The binder covered a patch of a Bradyrhizobium acyl-CoA thioesterase made of an exposed β-strand and a neighboring helix. Structures and binding changes described here were predicted by computation, not observed.

Target: MTLSLERPCNELSPTARRIFGIEGDWNFGVTQETAWSDVDSNSHVNNLTFLKWCEEVRIRYFYDIMGHWPDNTKQTLVVRSLSFNFERGLRLGDRVFITARTSRIGTTSCVQNYAVWHGNLIGTGDAVCVFIDATGSKSPISPHFKACIRRIDRNVE

Starting binder, a 67-residue minibinder: SVSITIVDDDGDVVDLDFEGTLEEAVEELAKKIKEIIEKKGKKVKSFKLINRDEDGEYPLRFKVKNN

Co-folded model of the target and the binder:
Amino acid sequence: MTLSLERPCNELSPTARRIFGIEGDWNFGVTQETAWSDVDSNSHVNNLTFLKWCEEVRIRYFYDIMGHWPDNTKQTLVVRSLSFNFERGLRLGDRVFITARTSRIGTTSCVQNYAVWHGNLIGTGDAVCVFIDATGSKSPISPHFKACIRRIDRNVE
Amino acid sequence: SVSITIVDDDGDVVDLDFEGTLEEAVEELAKKIKEIIEKKGKKVKSFKLINRDEDGEYPLRFKVKNN
Repeated sequence: MTLSLERPCNELSPTARRIFGIEGDWNFGVTQETAWSDVDSNSHVNNLTFLKWCEEVRIRYFYDIMGHWPDNTKQTLVVRSLSFNFERGLRLGDRVFITARTSRIGTTSCVQNYAVWHGNLIGTGDAVCVFIDATGSKSPISPHFKACIRRIDRNVE
Repeated sequence: SVSITIVDDDGDVVDLDFEGTLEEAVEELAKKIKEIIEKKGKKVKSFKLINRDEDGEYPLRFKVKNN
């Protein structure tokens, strides 16, 4: 995955909060626009588009806090579980803001929360992420990664 | 295997185990969601994917209430 240097890593601002109706303890996020491939036959954004958006914001979150992609010779991130709850539908041409945060840090895993906004809350998601070493074994999250996370997300459990 | 759970607007649950990777399970999820929307005329309220291969679900440091 190659991130574009022309895209802002964190687009969350007071203006974005007002425009997209963002509420709660969120400190990171990016805009997304719906594409033709994102809608189903009923003109609604399909449920799997939310997974795509959550993956993109997750990648940008970790890239932003570390300044580089995780060093795969020491530790990498894998997703153990994903969930999403839908509140409202979206239509072709809707612009959204995707927020992300780390809500919990365990020994070898963390939980990320996601929310999708378009004037109000559209849906929420969660991912359980596990950190593994170069051999594929679970490994403890480094103190450096924890510190980086806590610079953005102050209320991490 | 990957546990796939889908809840529709009526509260009905589709729950199955898929043999494959998490990425492959997303394709099966797409198929089941399409069936719910197009064949049953319902909306999807939520879904969850859990990769259970080899190690099972990785617990968080604290007990997680997402079963």

The binder's third strand paired with the target's through backbone hydrogen bonds to R80, L82, F84 and F86, while its first helix rested on target N47, L48 and L51. Each design was compared with the best so far, called the working design.

The first design, P59E/F62A, changed a loop where P59 grazed target S109 and F62 had no lasting contact. Carrying these swaps, the binder was predicted to attach about as firmly, and they were dropped. Neither new residue engaged the target, and the binder shifted, losing Y58's hydrogen bond to target R80 at little apparent cost.

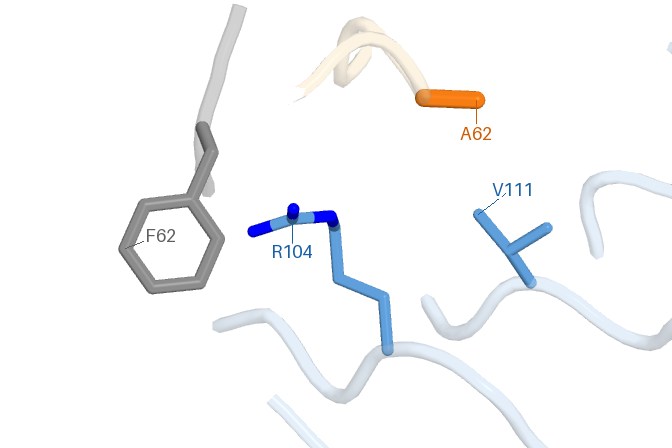
F62A near target R104 and V111, with the old side chain overlaid in gray, the new in orange and the target in blue. Each close-up shows one of several predicted models, with close polar atoms joined by dashes; the text follows the consensus of the predictions, so the two can differ.

In L22M/F47I, helix residue L22 had rested on target V79, and strand residue F47 on target N47, L51, F84 and F86. For predicted binding, the pair was beneficial, and it became the working design. M22 only skimmed target V79 and R80, while I47 traded target N47 for S83 and kept its backbone bond to F84. The binder moved, losing V26's contact with target L51. Isoleucine is hydrophobic and favors strands, which may explain the gain, though neither swap was tested alone.

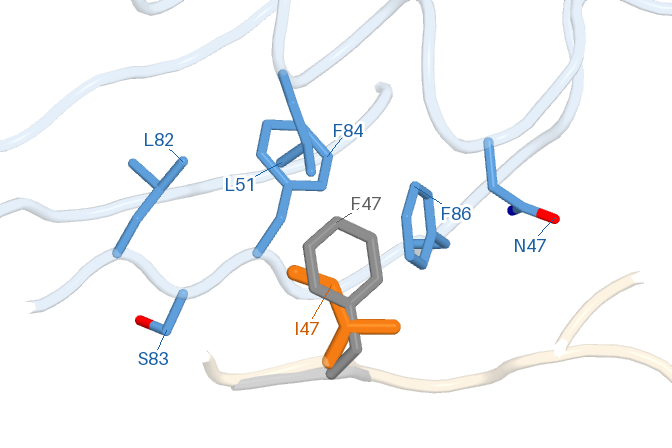
F47I among target N47, L51, S83, F84 and F86.

I50D/R61Y replaced a strand residue lying against target S81 and a loop residue without steady contact. The computed effect was strongly unfavorable, and no reliable binding pose emerged. Aspartate is charged and forms strands poorly, so it may have disrupted the pairing, although Y61 could have contributed.

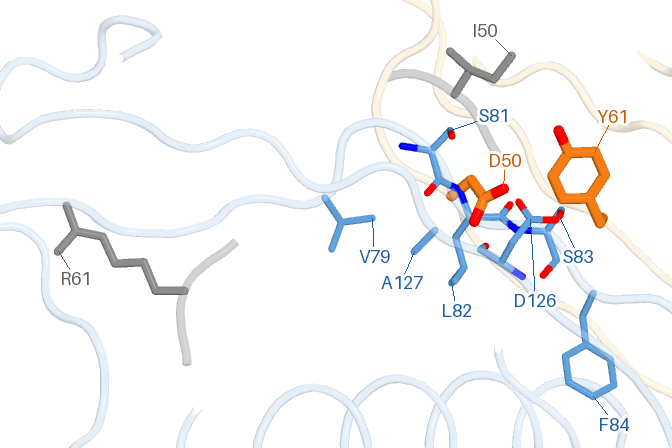
I50D/R61Y overlaid on the earlier pose, near target S81, S83 and D126.

A30V/R61M enlarged a helix residue touching target L48 and revisited position 61. Given these swaps, the binder was expected to bind worse. V30 still met target L48, but the binder shifted, pulling L29 off that leucine and Y58 off target V78. A branched side chain may have been too bulky there; M61 made no steady contact.

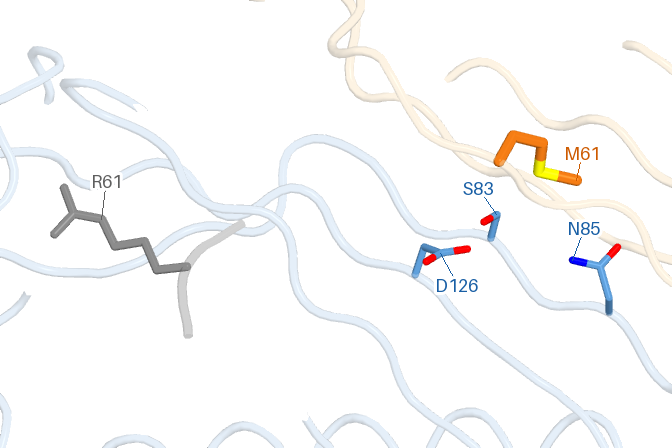
R61M near target S83, N85 and D126, with the old binder overlaid.

I47N/F62W altered the strand residue nestled against target L51, F84 and F86, along with the unengaged F62. The resulting binder was predicted to attach far less firmly. It found no dependable pose, plausibly because a polar amide suited that hydrophobic patch poorly.

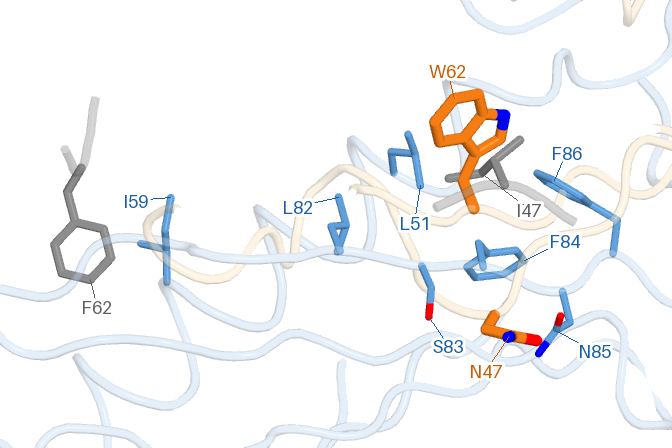
I47N/F62W overlaid on the earlier pose, near target L51, F84 and F86.

I50V/N67Q trimmed the side chain on target S81 and changed the free C-terminal residue. The pair was beneficial for modelled binding and joined the working design. V50 still lay against target S81, and Q67 made no lasting contact. Valine preserves a preference for strands with less bulk, but the contacts did not explain the gain.

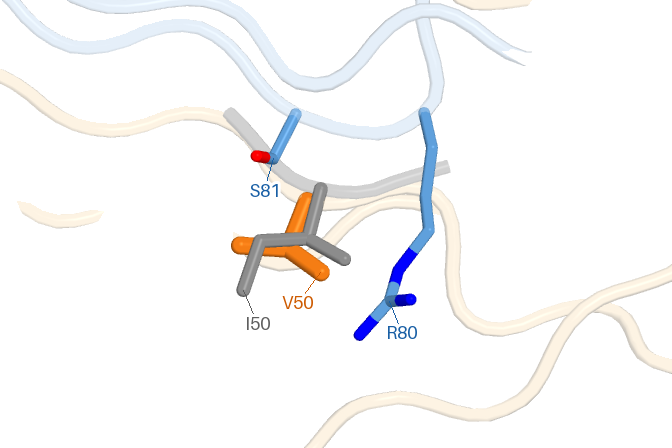
I50V beside target R80 and S81.

In M22V/L49Y, M22 had brushed target V79 and R80, and L49 had bonded through its backbone to target L82. The predicted effect on binding was very unfavorable. No pose could be assigned with confidence. A bulky tyrosine may have disturbed the paired strand, though shortening residue 22 might also have mattered.

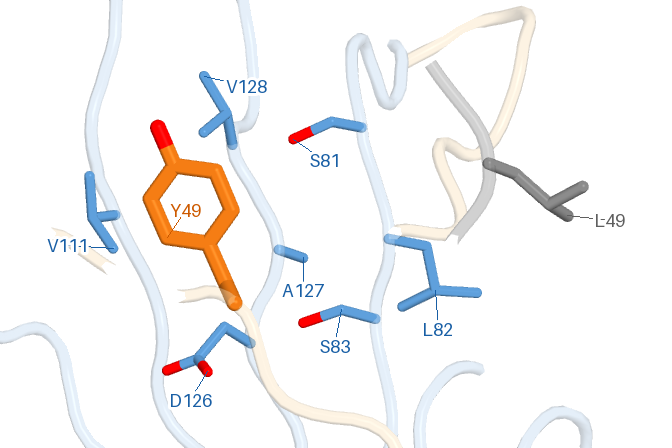
L49Y overlaid on the earlier pose, near target S81, L82 and S83.

L29I/N51F changed a helix residue on target L48 and the strand residue backbone-bonded to target R80. With them, the binder was expected to bind less well. I29 kept its contact, and F51 kept the bond while packing against target V79 and R80. However, the binder moved: V44 reached target N47, but I47 left target L51 and F84, and V50 left target S81. The ring may have gained its contacts at the expense of the strand's middle.

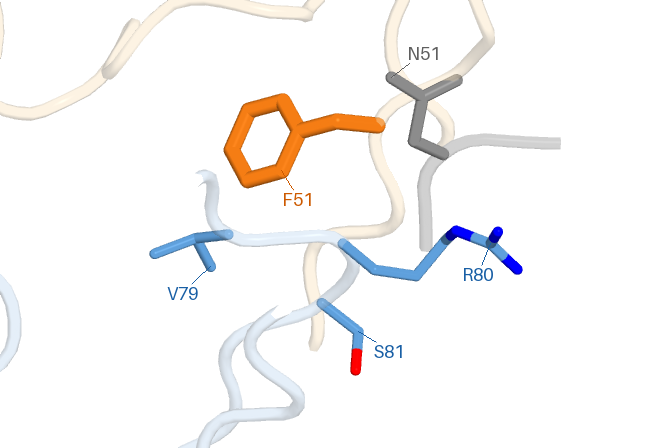
N51F beside target V79, R80 and S81.

V50A/R52N further shortened the residue on target S81 and replaced a loop arginine that had no stable partner. The binder was predicted to hold with similar firmness, so the working design stood. A50 just reached target R80 and S81, and N52 stayed unengaged, suggesting that position 50 needed little bulk.

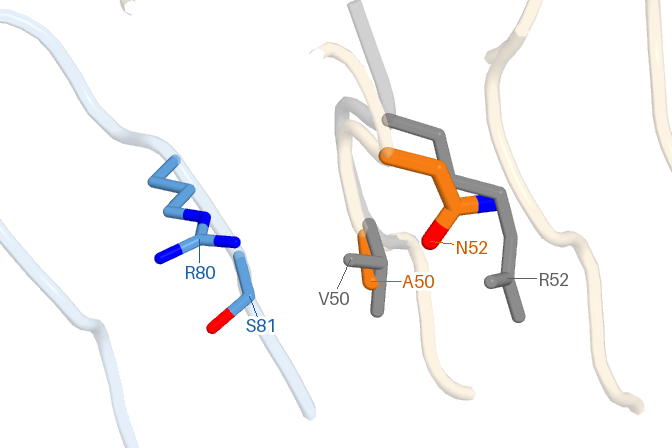
V50A/R52N near target R80 and S81.

I37H/F62W paired a helix residue grazing target N47 with another change at F62. For computed binding, the swaps were roughly neutral and were not kept. H37 hydrogen-bonded to target N47, while W62 packed against target E55 and formed a backbone hydrogen bond with it. Such bonds may merely have replaced bonds to water. Since W62 was tolerated here, I47N was the likelier cause of the earlier loss.

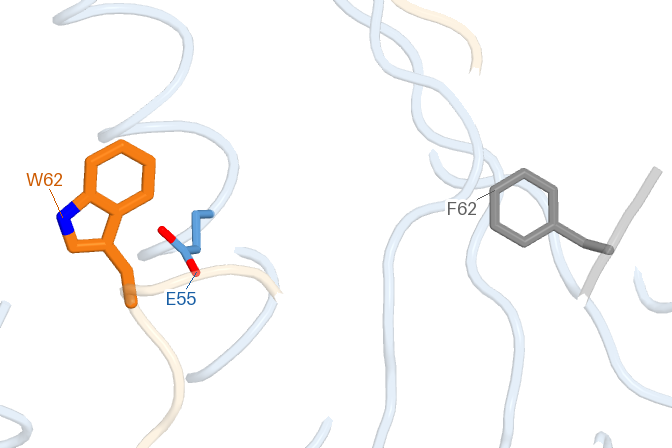
F62W beside target E55, with the old binder overlaid.

V44L/L49H replaced a loop residue on target F86 and the leucine paired with target L82. The modelled effect was strongly unfavorable, leaving no trustworthy pose. Both designs putting a polar aromatic ring at position 49 had fared badly, hinting that leucine supported the strand or fold, but each carried another swap.

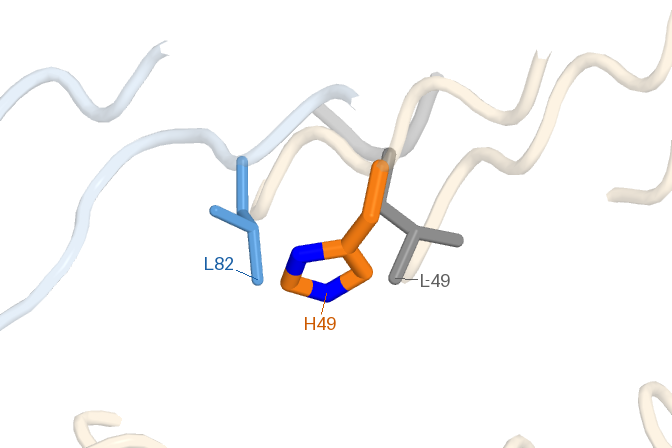
L49H beside target L82.

In I33T/K45R, helix residue I33 had leaned on target N47, and K45 had made a backbone bond to target F86. Given this pair, the binder was predicted to bind worse. R45 preserved the bond, but T33 hardly reached target N47, and L29 lost target L48 as the binder shifted. The smaller, more polar threonine probably supported the helix contact less well.

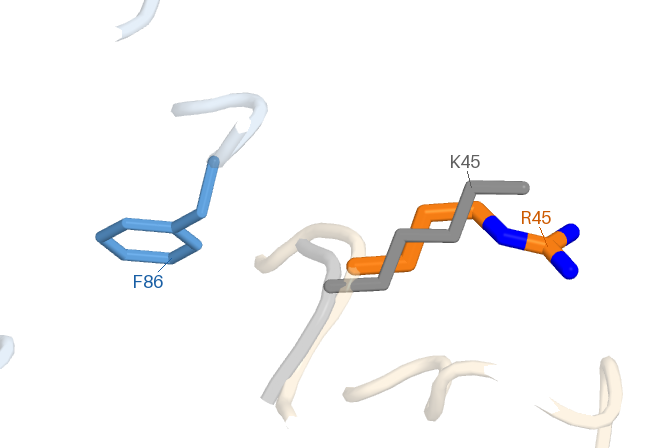
K45R beside target F86.

V44I/Y58P changed the residue on target F86 and a loop tyrosine that by then lacked steady contact. Carrying both, the binder was predicted to attach more firmly, and this became the working design. In an adjusted pose, I44 spanned target N47 and F86, P58 met target I132, and I47 packed against target S83. Added nonpolar contact and a stiffer loop could each have helped.

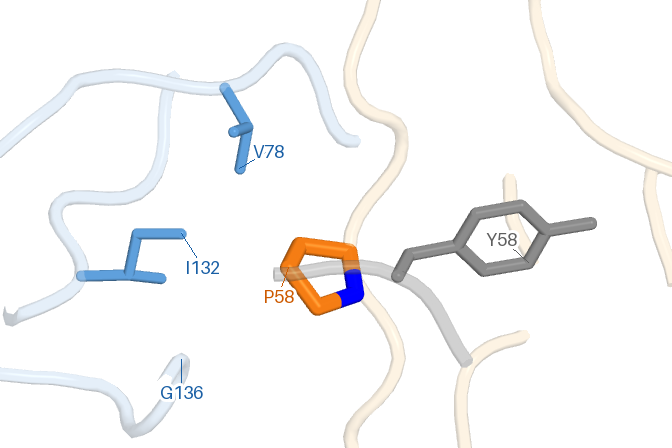
Y58P near target V78, I132 and G136, with the old binder overlaid.

I44D/K65Y replaced that bridging isoleucine and an unengaged lysine near the C-terminus. For predicted binding, the pair was highly detrimental. No convincing pose remained, plausibly because aspartate put a charge against target F86, though Y65 could not be excluded.

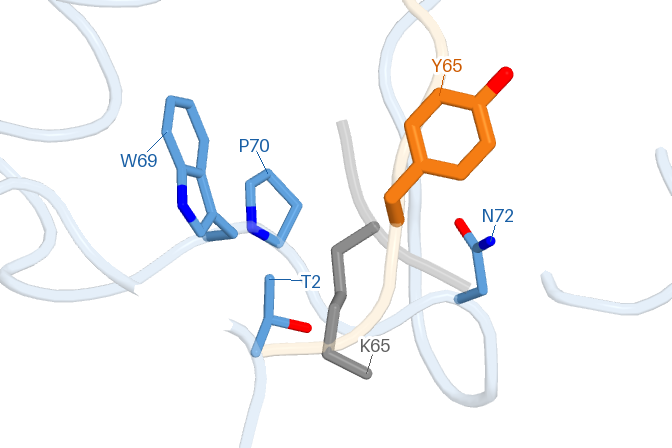
K65Y overlaid on the earlier pose, near target T2, W69, P70 and N72.

V13T/E57L changed a second-strand residue and a loop residue, neither steadily touching the target. The computed effect was about neutral, and the working design stayed. The pose shifted and L57 reached target V78, while T13 remained uninvolved. An extra hydrophobic contact at the rim apparently added little.

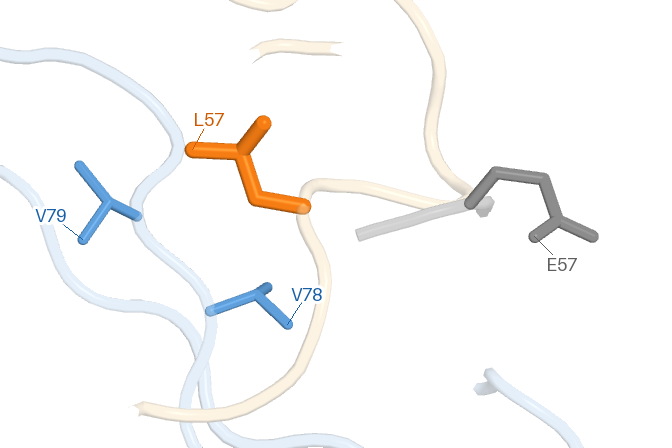
E57L near target V78 and V79, with the old binder overlaid.

In K48M/P59V, strand residue K48 had lain on target S83, and loop residue P59 now rested on target V78. With these swaps, the binder was expected to bind much worse. M48 retained its contact, but V59 lost the target and I47 slipped off target S83. Removing proline may have loosened the loop, although losing lysine's charge could also have counted.

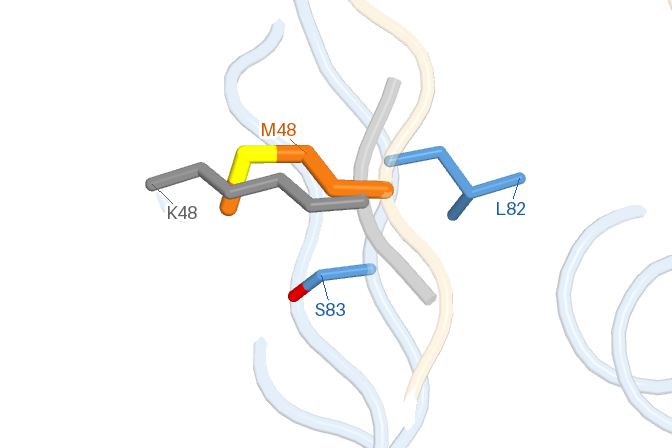
K48M beside target L82 and S83.

The best design overall carried L22M/V44I/F47I/I50V/Y58P/N67Q. It was predicted to bind far better than the starting binder, with a confidently modelled interface.

Final binder: SVSITIVDDDGDVVDLDFEGTMEEAVEELAKKIKEIIEKKGKKIKSIKLVNRDEDGEPPLRFKVKNQ

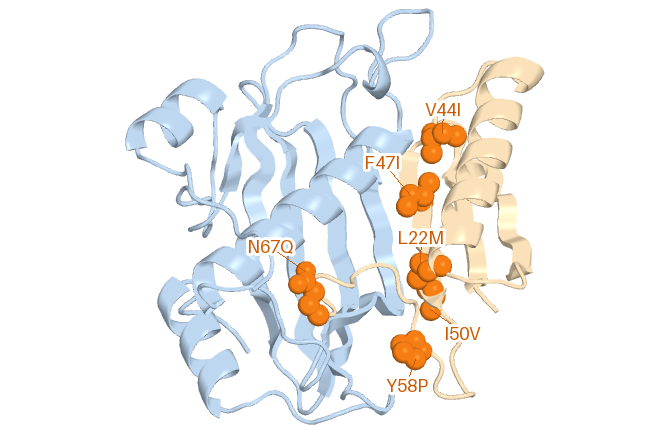
The final complex, with the target pale blue, the binder pale orange and side chains differing from the start as orange spheres.

For this target, the predictions favored an intact strand pairing, with binder residues 45, 47, 49 and 51 backbone-bonded to target F86, F84, L82 and R80. They favored isoleucine at binder positions 44 and 47 against the patch around target F86, leucine at 49, and a small nonpolar residue at 50. The binder's helix fared best with L29 and a compact A30 on target L48 and I33 on target N47, and its loop with prolines at 58 and 59 against target I132 and V78.

Because swaps came in pairs, individual preferences remained inferences. The predictions argued against aspartate at binder positions 44 and 50, asparagine at 47, aromatic rings at 49 and 51, and replacing K48 and P59 together. New contacts at the rim did not by themselves ensure better predicted binding.